# Side-chain swaps in a nanobody against a Megamonas tetratricopeptide repeat-containing protein

Target, a tetratricopeptide repeat-containing protein from Megamonas: MFSFLKNLFGTNNNENSDNENIKKTIDTESLEKEFIQLKEQLSTSNDNNIIEILNKLGEVCTNLNKIDDAISYYEQSLKKQPTLGKASTDLLKLYNIKRKEASLAKDDNLIQFYLEKIDNLMKLNKETMKKSITY

Starting nanobody, numbered sequentially rather than by an antibody scheme: DVQLVESGGGLVQAGGSLRLSCAASGFPASLYDMYWGRQAPGKGREWVSGIIVSTHSIYYADSVKGRFTISRDNAKNTLYLQMNNLKPEDTALYYCARERNPFEDDYYWGQGTQVTVSS

All structures and outcomes here were computed, so each verdict rests on a prediction rather than an experiment.

## Step 1: P28A

Swapping the binder's CDR1 Pro28 for alanine was predicted to weaken binding sharply. The proline had rested against target Asn109, and the variant could not be placed reliably on the target. Proline restricts the backbone, so its ring may have shaped the loop as well as supplying a contact. The starting design remained the incumbent.

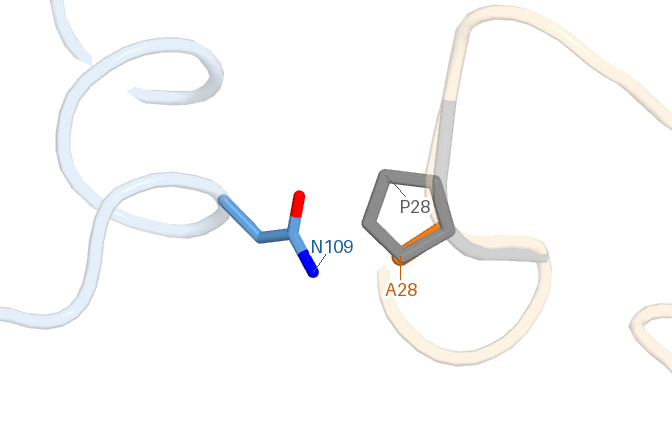
P28A laid onto the earlier pose beside target Asn109, with the old side chain gray, the new one orange and the target's residues blue. Each close-up shows one of several predicted models, with close polar atoms joined by dashes; the text follows the consensus of the predictions, so the two can differ.

## Step 2: E104Y

With E104Y in CDR3, predicted affinity rose. Binder Glu104 had only grazed target Lys79, whereas the tyrosine lay against target Leu124. The pose shifted, and binder Pro102 lost its contact with target Glu75. Covering a leucine with an aromatic ring was plausibly worth more than a marginal approach to a lysine. This variant became the incumbent.

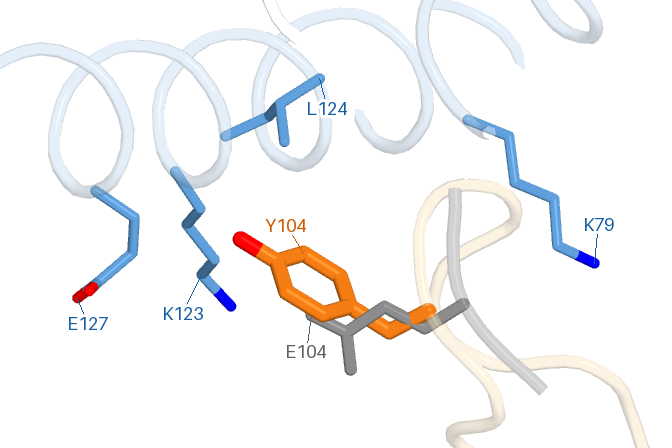
E104Y with target Lys79, Lys123, Leu124 and Glu127.

## Step 3: R98N

R98N, at the base of CDR3, was expected to reduce affinity greatly. Binder Arg98 had formed a salt bridge with target Glu116, and no dependable pose emerged with asparagine. A shorter, neutral side chain probably could not replace that pairing. The incumbent kept its arginine.

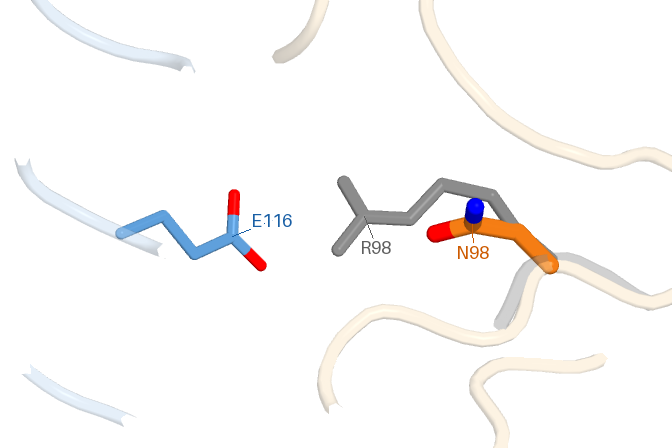
R98N superimposed on the earlier pose, with target Glu116.

## Step 4: S30G

Predicted affinity was essentially unchanged by S30G in CDR1. Neither the binder's serine nor the glycine made a lasting contact with the target, so there was apparently little to lose by removing the side chain. The swap was not carried forward.

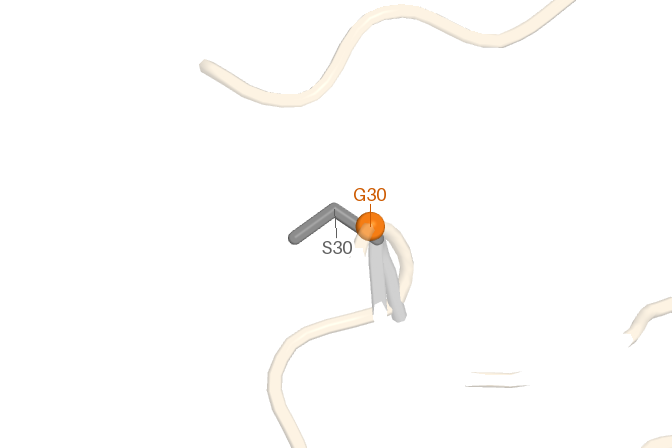
S30G, with no target residue near enough to be drawn.

## Step 5: Y108W

Y108W, at the far end of CDR3, left predicted binding about where it was. Binder Tyr108 had just brushed target Glu116, and the larger tryptophan found no consistent partner. The position seemed peripheral, and the incumbent stood.

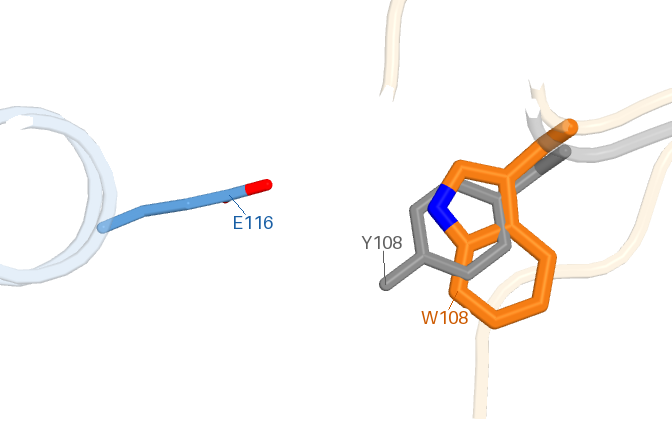
Y108W shown with target Glu116.

## Step 6: R98Y

Predicted affinity fell with R98Y in CDR3. The salt bridge to target Glu116 disappeared, and the tyrosine made no stable contact of its own. The pose shifted and binder Pro102 regained its contact with target Glu75, but that apparently did not make up for the lost charge pair. The swap was dropped.

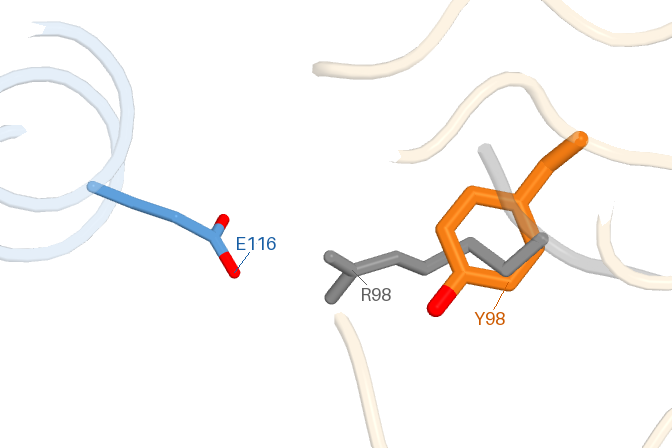
R98Y shown with target Glu116.

## Step 7: R100D

The CDR3 charge reversal R100D was predicted to weaken binding. Both arginine and aspartate made a backbone hydrogen bond to target Asn120, so the contacts did not explain the loss. One possibility is that an extra negative charge was unwelcome in a loop lying near target Glu75 and Glu116. The binder kept Arg100.

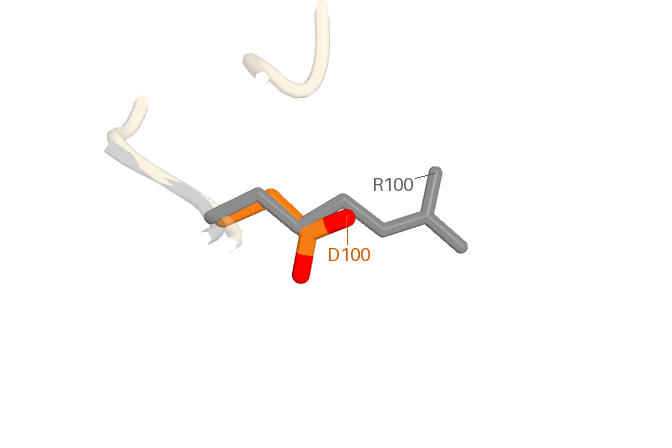
R100D, with no target residue within drawing range.

## Step 8: P28Y

P28Y in CDR1 was expected to reduce affinity. Like the proline, the tyrosine sat against target Asn109, and it even added a hydrogen bond to that residue, so the contacts alone did not account for the result. Together with the alanine swap, this suggested that proline's backbone constraint mattered more than an extra interaction. The incumbent was retained.

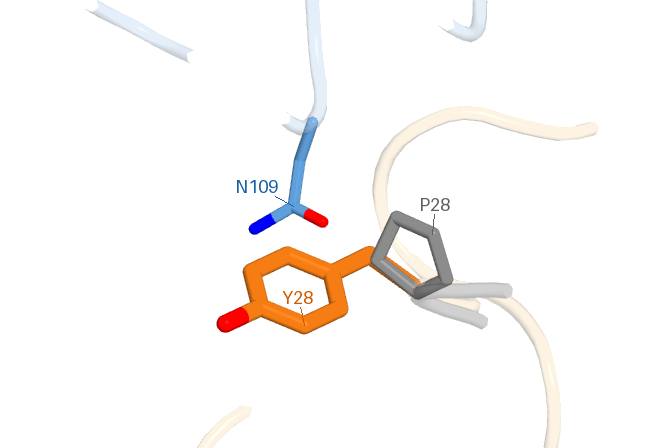
P28Y beside target Asn109.

## Step 9: F103M

With F103M in the middle of CDR3, predicted affinity fell steeply. Binder Phe103 had nestled among target Glu75, Leu78, Leu91, Asn120, Leu121 and Leu124, while the methionine variant had no trustworthy pose. Methionine is hydrophobic too, but it is slim and flexible, and this leucine-rich patch probably needed the broad, rigid ring. The phenylalanine stayed.

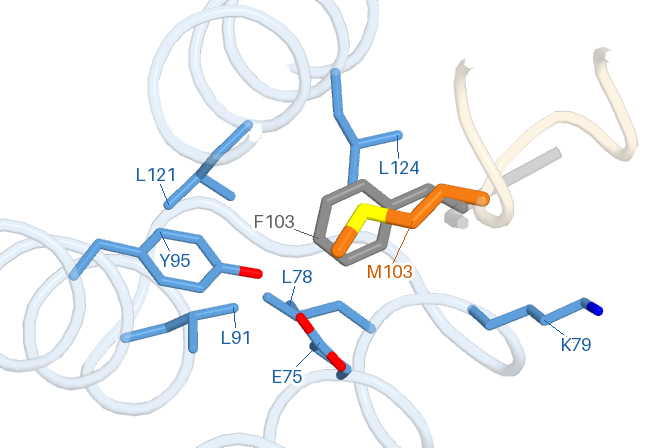
F103M among target Glu75, Leu78, Lys79, Leu91, Tyr95, Leu121 and Leu124.

## Step 10: R98H

R98H in CDR3 was predicted to weaken binding severely. It removed the arginine that paired with target Glu116, and the binder's placement became uncertain. Histidine is shorter and mostly uncharged at neutral pH, so it likely offered neither the reach nor the charge required. It was not adopted.

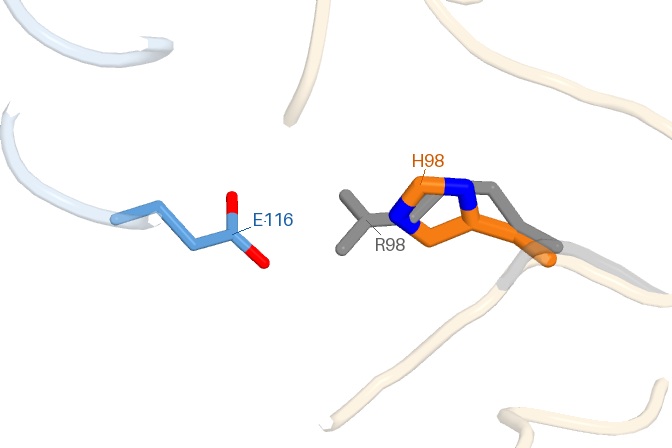
R98H overlaid on the earlier pose, with target Glu116.

## Step 11: N101D

N101D in CDR3 made no appreciable difference to predicted affinity. The aspartate leaned on target Asn120 just as binder Asn101 had. The two side chains are nearly the same shape, which suggested that this contact depended more on fit than on charge. The incumbent kept the asparagine.

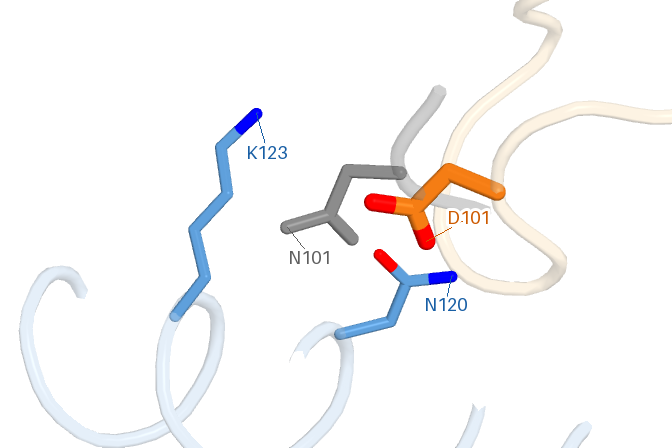
N101D with target Asn120 and Lys123.

## Step 12: P102V

P102V in CDR3 was expected to enhance affinity. In the incumbent, binder Pro102 had only skimmed target Lys79, Lys117 and Asn120. Valine settled against target Glu75, restoring a contact that this position had lost in step 2. Its branched side chain, or the freer backbone, may have let the loop fit more closely. The E104Y/P102V design became the incumbent.

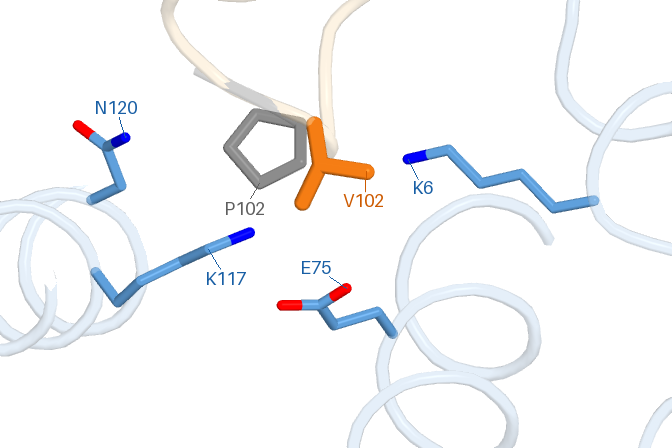
P102V with target Lys6, Glu75, Lys117 and Asn120.

## Step 13: R98L

Predicted affinity fell a long way with R98L in CDR3. Leucine gave up the salt bridge to target Glu116 and made no persistent contact in exchange. Asparagine, tyrosine, histidine and leucine had now all fared worse here, pointing to a need for arginine's length and positive charge. The incumbent was unchanged.

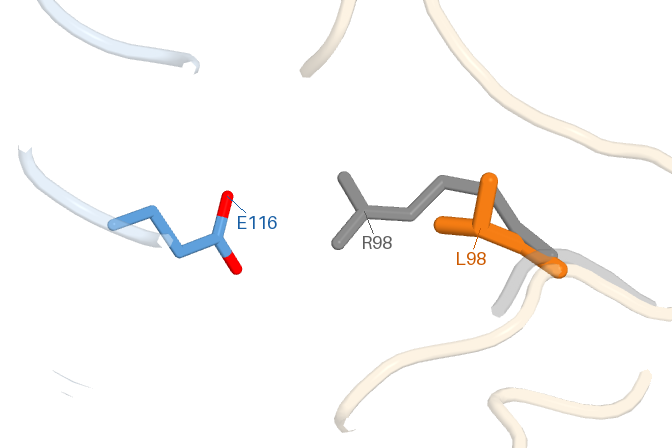
R98L shown with target Glu116.

## Step 14: E99Y

After E99Y in CDR3, predicted binding stayed about level. Binder Glu99 had formed a salt bridge with target Lys6, whereas the tyrosine held no regular contact, and the pose shifted. Either this bridge contributed little or the shift compensated for it, so a salt bridge in a model was not automatically an essential one. The swap was left out.

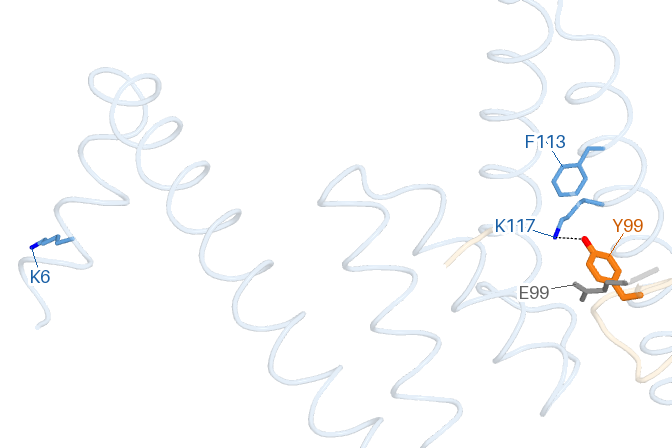
E99Y with target Lys6, Phe113 and Lys117.

## Step 15: F103R

F103R in CDR3 was expected to reduce affinity drastically. The binder's ring had occupied the patch lined by target Leu78, Leu91, Leu121 and Leu124, and with arginine no convincing bound arrangement was found. Losing the ring was the likely cause, as with methionine, and burying a charge among leucines would add to the cost. The incumbent held.

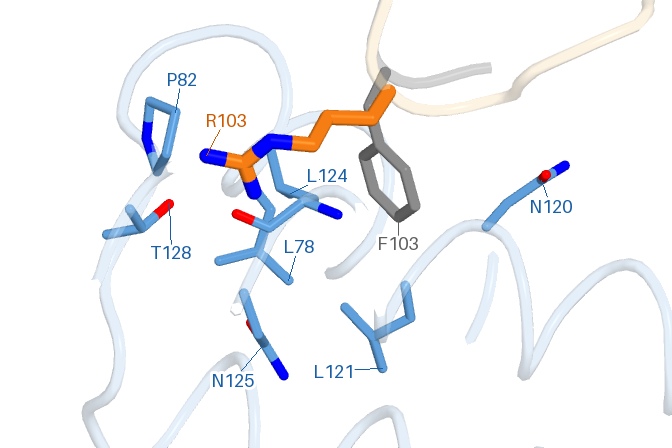
F103R laid onto the earlier pose, with target residues including Leu78, Asn120, Leu121 and Leu124.

## Step 16: D105W

D105W in CDR3 was predicted to weaken binding by a wide margin. Binder Asp105 had made a salt bridge with target Lys79 and a hydrogen bond to the backbone of target Met1. Tryptophan merely lay against Lys79, and the pose moved. Bulk seemed a poor substitute for the small carboxylate's polar interactions, and the aspartate was kept.

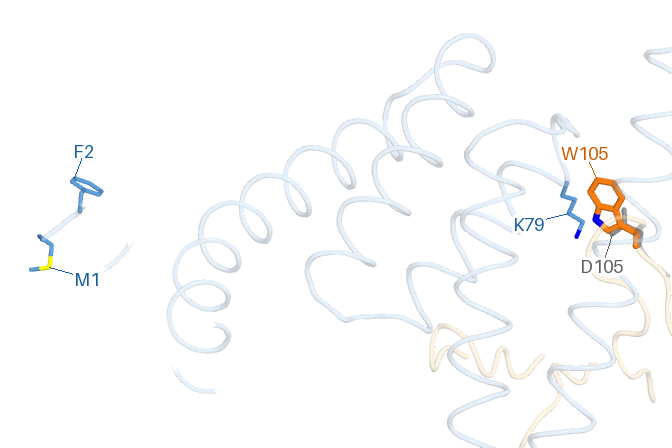
D105W with target Met1, Phe2 and Lys79.

## Step 17: T55F

Predicted affinity hardly moved with T55F in CDR2. Binder Thr55 had no settled partner, while the phenylalanine reached target Ser72. Setting a ring against a small polar residue presumably gained little. The swap was not taken up.

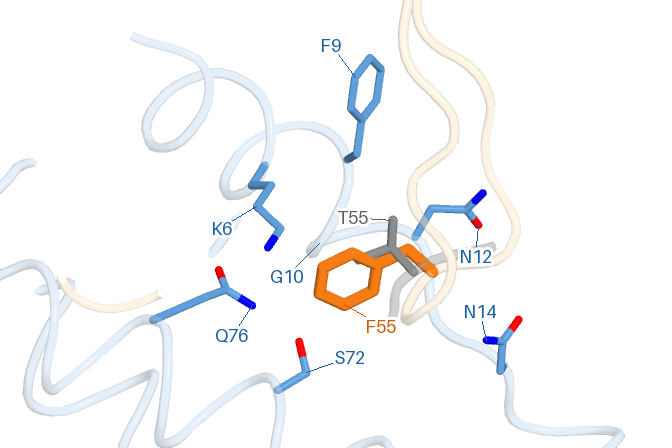
T55F with target residues including Lys6, Phe9, Ser72 and Gln76.

## The final design and what this target wants

The best design was E104Y/P102V. Its predicted affinity was far above that of the starting nanobody, although the modelled interface was only moderately confident.

Final sequence: DVQLVESGGGLVQAGGSLRLSCAASGFPASLYDMYWGRQAPGKGREWVSGIIVSTHSIYYADSVKGRFTISRDNAKNTLYLQMNNLKPEDTALYYCARERNVFYDDYYWGQGTQVTVSS

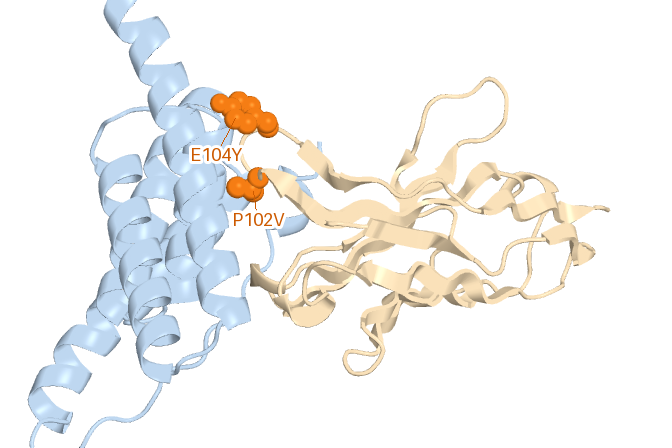
The whole final complex, with the target pale blue, the binder pale orange and the binder's Val102 and Tyr104 side chains as orange spheres.

The predictions favored a binder anchored on the target's helices through CDR3. They called for an aromatic ring at binder Phe103, among target Leu78, Leu91, Leu121 and Leu124. They also favored a long, positive side chain at binder Arg98 facing target Glu116, and a small acid at binder Asp105 facing target Lys79 and Met1. The gains came on either side of the phenylalanine, with binder Val102 on target Glu75 and binder Tyr104 on target Leu124.

In CDR1, the predictions preferred binder Pro28 against target Asn109. Nearby, binder Leu31 and Tyr32 covered target Phe113, with the tyrosine also hydrogen bonding to target Glu116. Binder Asp33, Tyr35, Trp47, Ile52 and Tyr59 met the target's N-terminal Phe2, Leu5 and Lys6. Of this supporting group only the proline was varied, so the others' contributions remained untested.

The predictions argued against replacing the binder's Pro28, Arg98, Phe103 or Asp105, and against putting aspartate in place of its Arg100. The swaps tried at binder positions 30, 55, 99, 101 and 108 were tolerated but brought no clear gain. Overall, they favored keeping the aromatic anchor and the salt bridges to target Glu116 and Lys79, then improving the packing right beside that anchor.